# Fitting a minibinder to ExoI, swap by swap

On succinoglycan biosynthesis protein ExoI from Alphaproteobacteria, our binder covers a surface built from strands, loops and helices, where charged side chains mingle with aromatic and other nonpolar ones. The binder has 63 residues and meets this surface with two helices. Every structure and outcome here is computed by a model that predicts and rates the interface, and none is measured.

Target sequence: MGHKTPPPQSTARPRQSTIPKQVRPTRKTTAPSATASRPPPKSSNPEVGKKLEGPAYIIDGDSLRIQKTEIRLFGVDAPEINHPYGQKAKWKLLELCKGQRITAEITAIDHFGRAVAKCYLPDGTDVSAEMVRQGHAIDWPRHSGGVYTHLESPGLRKRLWLANARQNGQMFLWQRYEERKAAAKQKREQ

Starting binder: MSESERERLALEREWQALQRMQAAIDKAHAKYGGIPEVKEAWARFFKIKYELKVRISLFERAQ

This is the structural model for those sequences.
């Protein structure tokens, strides 16, 4: 392994994977910024107009972190990271946000202290809308008012069936998926 | 307080505990890399987070 390569970016080894590519942005220190103690809100009113700006650390297909604040994307539901298409959804969100200064307008603090925000690229693109348009999230009408439904492609809810199941209260499908996944894992390890 | 409010507070406390757990695993990952113990800790963390999200979804639906 020769080390005499020039420091420039072009000689940066393509195998970043040897230098924590697996430590991916999703695992950078921005994720661990659990704040010490926050007073629990008993009930929170939405805080319209508060903005956070900066580079985004992507957690999954509908969550990111800006300035040490975890943000849930407004009005959409992406597959969980461990569900079908969950990694692709995370990858798409990363692709949209990579190298960009993201603006997050907080629309609510939910019952659990999570910030919900409308997020925008510098060119004004609504990140939630783009995730739905690209087939990586579904609209969540109860939270969005239905503003993203028209962006869903045919068959999207069938493909993202576990996110759809959550919206319909069919959480037994999540449990069934986990049981099947665990059984497959055990068979593979034998 | 109501049973609903009691459950909401329990879920909130569990979410906050999960954030502390994530911070601890991030520190271990930064120090030791992706050794088996750290990978196992991440797996346990994501399982707990997933189960908590299920309970949160059921709570929100019932409201």
């Amino acid at each position: 392994m020769g080390h005499k390569t020039p420091p420039p970016q072009s000689t940066a080894r393509p195998r970043q994977s040897t230098i924590p590519k697996q430590v991916r942005p999703t695992r950078k220190t921005t994720a661990p910024s659990a704040t010490a103690s926050r007073p629990p809100p008993k009930s929170s009113n939405p805080e319209v107009g508060k903005k956070l700006e900066g580079p985004a650390y992507i957690i999954d297909g509908d969550s990111l972190r800006i300035q040490k604040t975890e943000i849930r994307l407004f009005g959409v539901d992406a597959p969980e990271i461990n569900h079908p298409y969950g990694q692709k959804a995370k990858w798409k969100l990363l692709e949209l946000c990579k190298g960009q200064r993201i603006t997050a307008e907080i629309t609510a603090i939910d019952h659990f202290g999570r910030a919900v925000a409308k997020c925008y690229l510098p060119d004004g693109t609504d990140v939630s809308a783009e995730m739905v348009r690209q087939g990586h999230a579904i609209d969540w009408p109860r939270h969005s008012g239905g503003v993203y439904t028209h962006l869903e492609s045919p068959g999207l809810r069938k493909r993202l069936w576990l996110a759809n199941a959550r919206q319909n209260g069919q959480m037994f499908l999540w449990q069934r998926y986990e049981e099947r996944k665990a059984a497959a894992k055990q068979k593979r390890e034998q | 307080m109501s049973e609903s409010e009691r459950e909401r507070l329990a879920l909130e406390r569990e979410w906050q505990a999960l954030q502390r757990m994530q911070a601890a695993i991030d520190k271990a990952h930064a120090k030791y890399g992706g050794i088996p113990e750290v990978k196992e800790a991440w797996a346990r963390f994501f399982k707990i987070k997933y189960e908590l999200k299920v309970r949160i979804s059921l709570f929100e639906r019932a409201q």

Each variant is made from the best design so far and compared with it. Target residues are always labelled as such, and all others belong to the binder.

## Variant 1: L11->M + Q16->D

Q: If we introduce L11->M + Q16->D, should we expect an improvement?

A: No, expect a steep decline. In helix 1, L11 rests against target F112, while Q16 has no steady partner. With both swapped, the binder cannot be placed reliably. A poorer fit for methionine or aspartate's low helix propensity could be responsible.

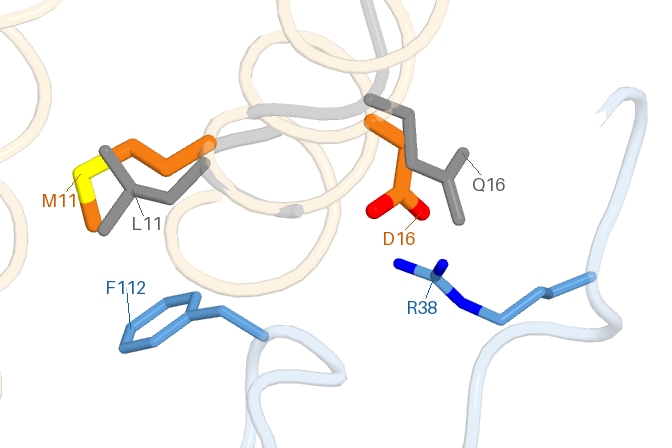
L11->M + Q16->D with target R38 and F112, showing old side chains in gray, new ones in orange and target residues in blue. In every panel, a dashed line is a polar contact in that particular model; the description keeps to bonds found in a majority of the models.

## Variant 2: E5->D

Q: Does E5->D make this a weaker binder?

A: No, predicted binding is about the same. Neither acid keeps steady contact with the target from this spot early in helix 1. The pose shifts and R8 loses its hydrogen bond to the backbone of target H111, at no apparent cost. We keep the starting design.

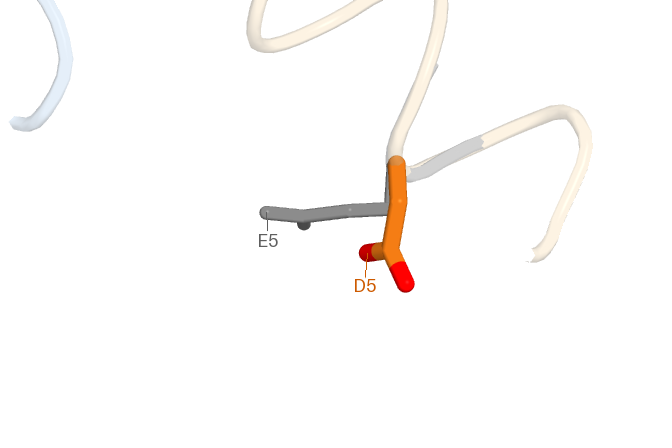
E5->D, with no target residue close enough to draw.

## Variant 3: D26->I

Q: How does D26->I compare with the best design so far?

A: It is predicted to do far better, and we carry it forward. D26, in helix 1, has no steady contact, whereas isoleucine lies against target R65, plausibly along its hydrocarbon stem.

The binder also resettles: Q22 hydrogen-bonds to target E70, W42 meets target Y57 and F46 meets target I59, while S57 stops packing against target R166. This broader engagement of the strands may explain the gain.

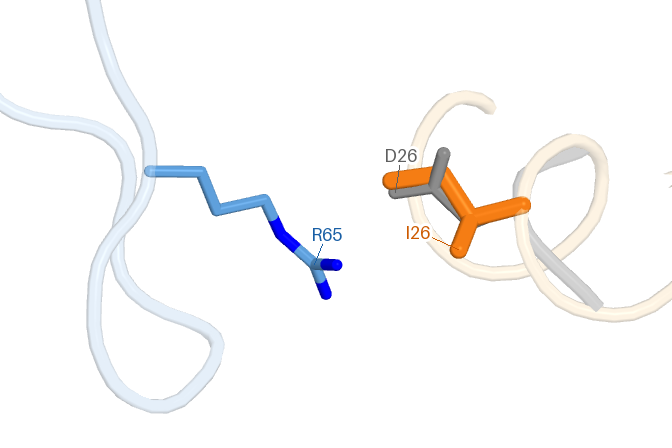
D26->I beside target R65.

## Variant 4: Q22->K + S57->W

Q: Does Q22->K + S57->W sacrifice binding strength?

A: Yes, predicted strength drops sharply. Q22 in helix 1 hydrogen-bonds to target R65 and E70, while S57 in helix 2 hydrogen-bonds to target R166 and touches target M171. The variant has no dependable pose. Lysine may be repelled by target R65, or tryptophan may be too large for serine's space.

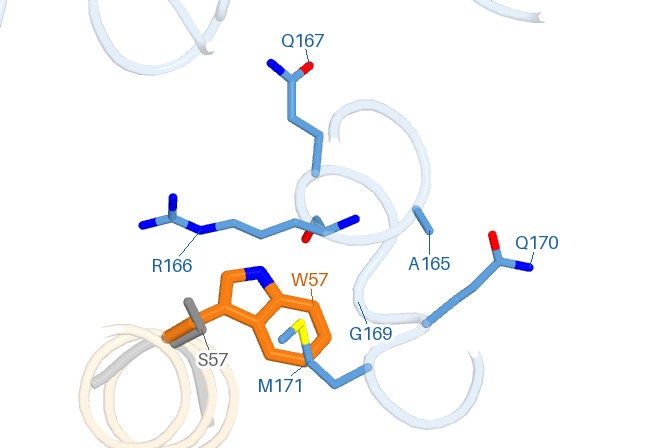
S57->W among target R166, G169, M171 and their neighbors.

## Variant 5: F46->L + Y50->N

Q: Should we expect F46->L + Y50->N to improve the binder?

A: No, expect a large decline. In helix 2, F46 touches target I59 and I81, whereas leucine touches target I81 and N82. Y50 nestles among target E80, N82, H83, W174 and E178. Asparagine keeps its hydrogen bonds to target H83 and E178 and also bonds to target N82, but packs less widely.

The shifted binder loses contacts with target R65 and Y57 too. Hydrogen bonds apparently cannot make up for the pair of missing rings.

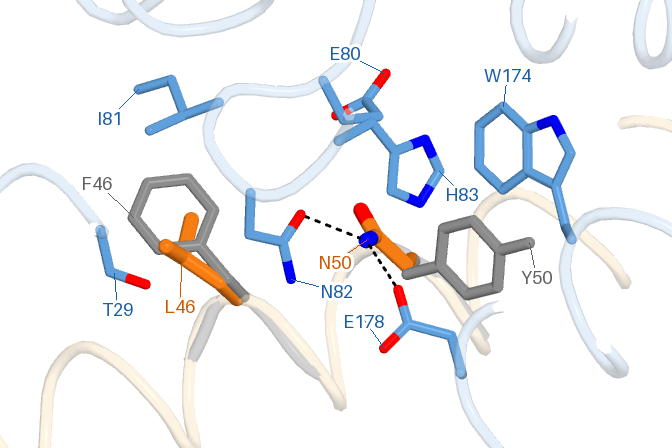
F46->L + Y50->N with target E80, I81, N82, H83, W174 and E178.

## Variant 6: K53->R

Q: Does K53->R weaken the binder?

A: No, modelled binding is essentially unchanged. In helix 2, arginine keeps lysine's salt bridge to target E80 and also pairs with target D62. However, its positive charge lies near target R114 as well as target R72 and R166, so attraction and repulsion may cancel. K53 stays.

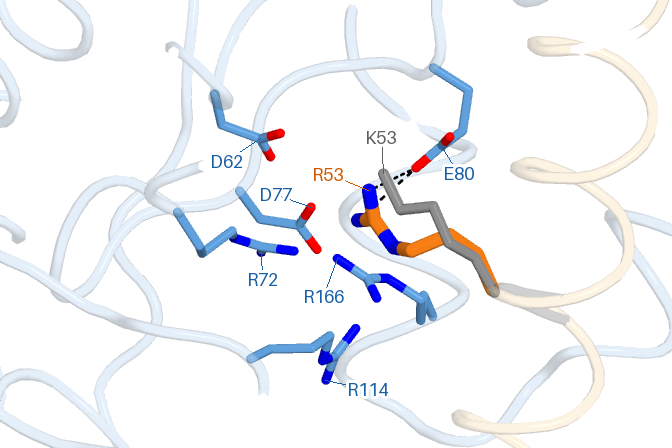
K53->R with target D62, R72, E80, R114 and R166.

## Variant 7: W15->E + I26->D

Q: How does W15->E + I26->D measure up to the best design so far?

A: It is predicted to fall far short. In helix 1, W15 lies against target E70 and R114, and I26 against target R65. With acids at both positions, no trustworthy pose emerges. Undoing variant 3 is probably costly already, so the share due to W15->E is unclear.

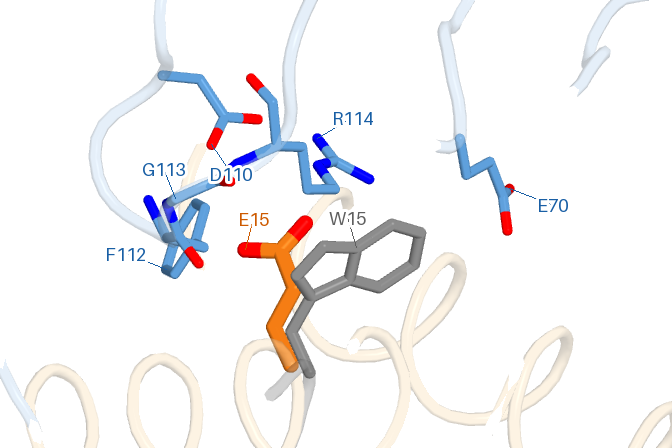
W15->E near target E70, D110, F112 and R114.

## Variant 8: F46->T + F59->I

Q: Does F46->T + F59->I cost binding strength?

A: Yes, a heavy loss is predicted. On helix 2, F46 contacts target I59 and I81, and F59 contacts target F112. The variant's placement is uncertain. Its smaller, beta-branched side chains may leave gaps or suit the helix less well, though neither swap can be singled out.

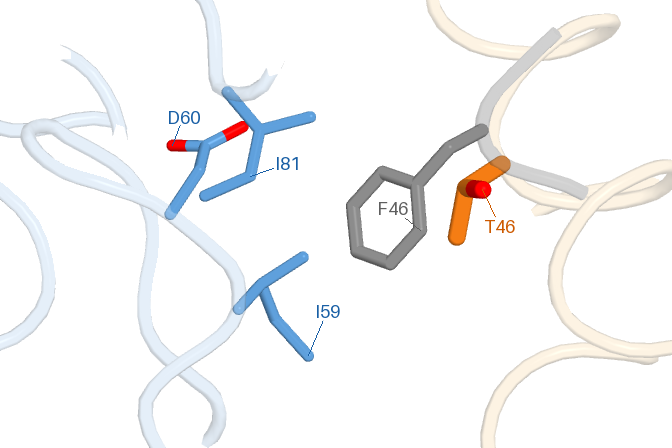
F46->T near target I59, D60 and I81.

## Variant 9: L11->P + E12->N

Q: If we introduce L11->P + E12->N, should the binder improve?

A: No, expect it to be far worse. L11 and E12 both lean on target F112, and after the swaps the model finds no convincing arrangement. Proline cannot donate a backbone hydrogen bond, so disruption of helix 1 is plausible, but asparagine may contribute too.

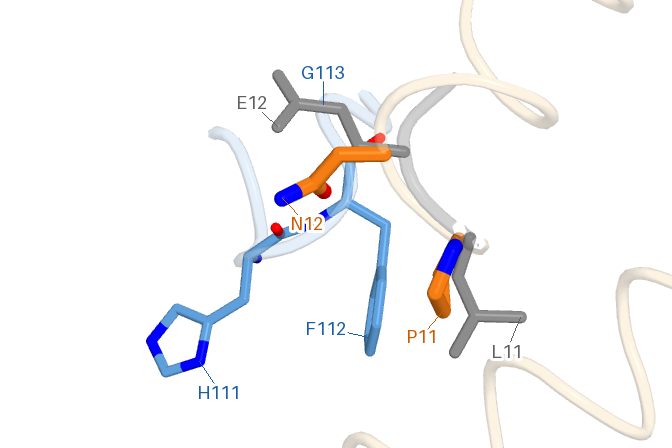
L11->P + E12->N beside target H111, F112 and G113.

## Variant 10: F45->V

Q: Does F45->V make for a weaker binder?

A: Yes, a much weaker one in the prediction. F45, in helix 2, only grazes target I59, yet valine leaves the binder without a reliable pose. So slight a contact does not explain the result. Perhaps the ring supports the binder's own fold.

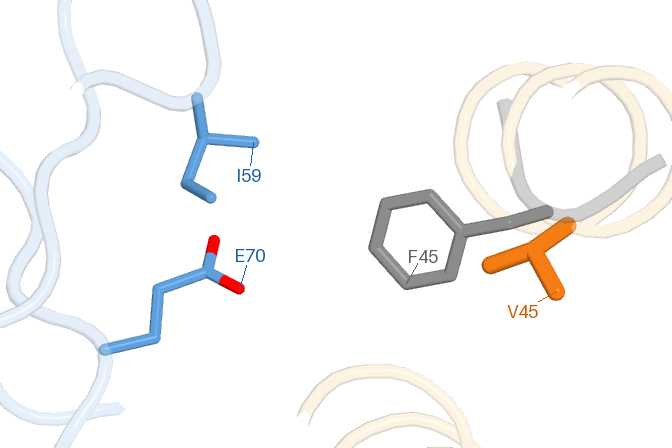
F45->V near target I59 and E70.

## Variant 11: H29->E + I56->E

Q: How does H29->E + I56->E fare against the best design so far?

A: It is predicted to come out ahead, and both swaps are kept. In helix 1, H29 only brushes target Y57, whereas glutamate hydrogen-bonds to it. In helix 2, I56 touches target F112 and R114. Glutamate keeps the aromatic contact and forms a salt bridge with the arginine, despite the nearby negative charge of target D110.

The pose shifts, bringing Q22 against target I59 and K53 away from target R72. Either new polar pairing could underlie the gain.

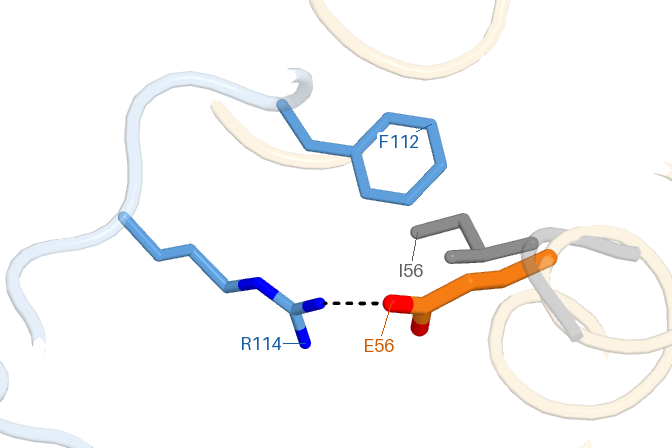
I56->E with target F112 and R114.

## Variant 12: F45->V + K53->E

Q: Does F45->V + K53->E give up binding strength?

A: Yes, computed strength falls steeply. F45 now rests on target I59, and K53 forms a salt bridge with target E80. The variant cannot be positioned with confidence. Glutamate would probably repel target E80, but F45->V alone has a similar effect in variant 10, so the charge reversal's cost is unknown.

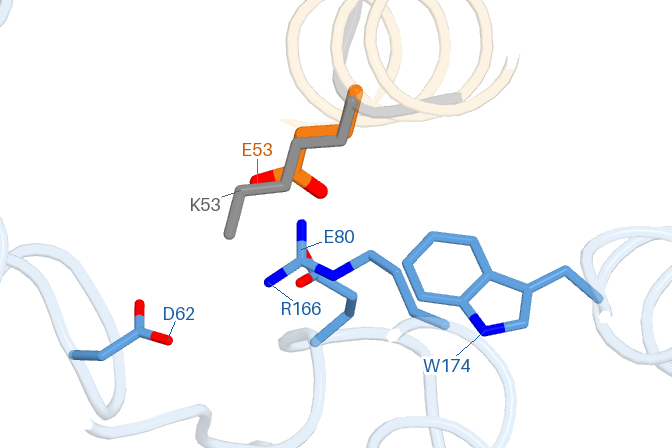
K53->E with target D62, E80, R166 and W174.

## Variant 13: L11->E + K49->L

Q: Should we expect a better binder from L11->E + K49->L?

A: No, expect a much poorer one. L11 touches target F112, while K49 in helix 2 forms salt bridges with target D60 and E70 and a hydrogen bond with target S63. No credible pose remains after the swaps. Both look chemically mismatched: an acid faces an aromatic ring, and a hydrocarbon faces acids.

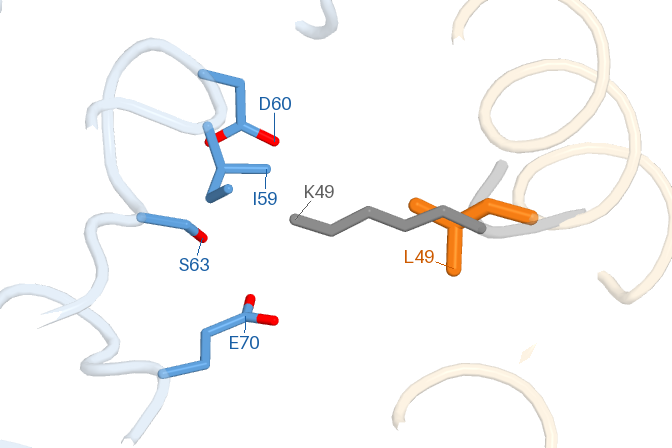
K49->L among target I59, D60, S63 and E70.

## Variant 14: E12->K + R61->Q

Q: Does E12->K + R61->Q weaken binding?

A: No, binding is predicted to be stronger, and both swaps carry forward. Lysine touches target F112 as E12 does. Near the end of helix 2, glutamine keeps R61's hydrogen bond to the backbone of target G169 and also settles against that residue. The pose shifts, and a snugger fit may help, but these modest contact changes do not reveal which swap matters.

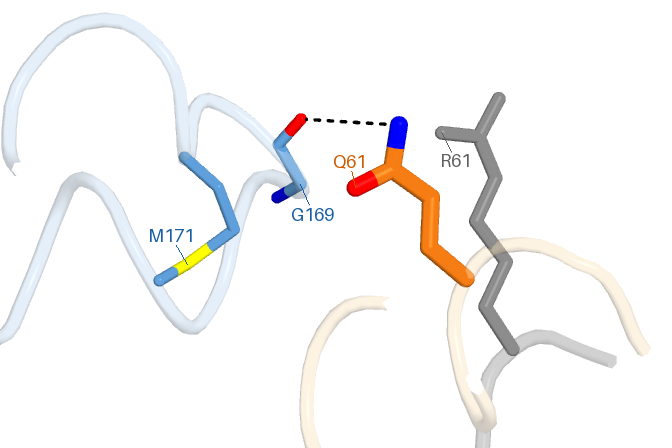
R61->Q beside target G169 and M171.

## Variant 15: F45->Y + I48->L

Q: Where does F45->Y + I48->L stand against the best design so far?

A: It is predicted to roughly match it, and neither swap is kept. F45 rests on target I59, while tyrosine, in a shifted pose, only skims target I59 and E70. Position 48, also in helix 2, has no steady contact either way. Retaining a ring at 45 may be why tyrosine is tolerated where valine is not.

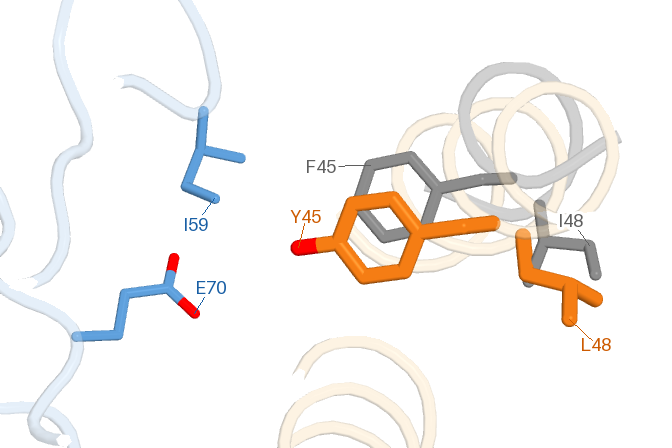
F45->Y + I48->L near target I59 and E70.

## Variant 16: Q22->Y + S57->E

Q: Does Q22->Y + S57->E sacrifice binding strength?

A: Yes, predicted strength declines. Tyrosine trades Q22's hydrogen bonds to target R65 and E70 for packing across target Y57, I59 and R65 and a hydrogen bond to the backbone of target I58. Glutamate turns S57's hydrogen bond with target R166 into a salt bridge.

Meanwhile the binder shifts, I26 leaves target R65, and E29 and W42 lose target Y57. These losses seem to outweigh the local gains.

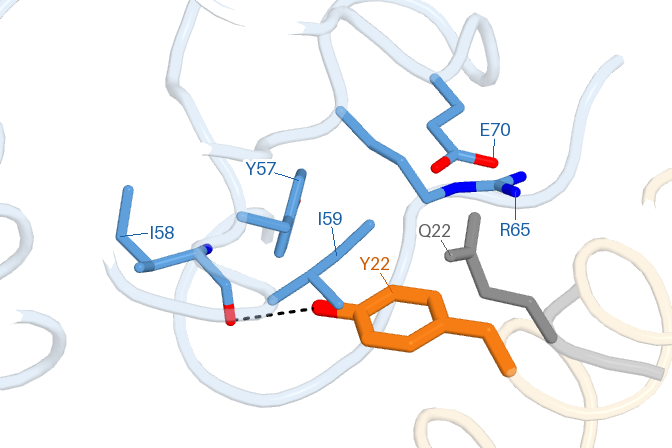
Q22->Y with target Y57, I58, I59, R65 and E70.

## What this target wants from a binder

The overall best is variant 14, which carries E12->K + D26->I + H29->E + I56->E + R61->Q. Its interface is confidently modelled, and it is predicted to bind far better than the start.

Final binder: MSESERERLALKREWQALQRMQAAIIKAEAKYGGIPEVKEAWARFFKIKYELKVRESLFEQAQ

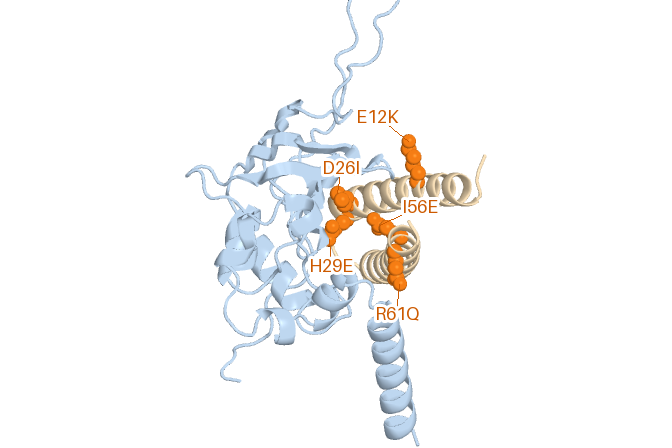
The final complex, with the target in pale blue, the binder in pale orange and side chains that differ from the start as orange spheres.

Over the strands, the predictions favor a nonpolar side chain at 26 against target R65, the only gain traced to a single swap. Around it, the best design uses hydrogen-bonding side chains at 19, 22 and 29, and aromatic rings at 42, 45 and 46 to cover target Y57, I59 and I81.

Along helix 2, the favored designs keep positive charges at 49 and 53 facing target D60, E70 and E80, with arginine tolerated at 53. Y50 supplies both a ring and hydrogen bonds near target H83, W174 and E178, while small S57 and polar Q61 meet target R166 and G169. L11, K12, W15 and F59 surround target F112, and E56 pairs with target R114.

The predictions argue against aspartate at 26 and valine at 45. Paired swaps suggest, less firmly, avoiding proline in helix 1, smaller replacements for the interface aromatics, loss of the charge at 49, and larger side chains at 22 and 57. They favor new contacts that leave the binder's hold on target Y57 and R65 intact.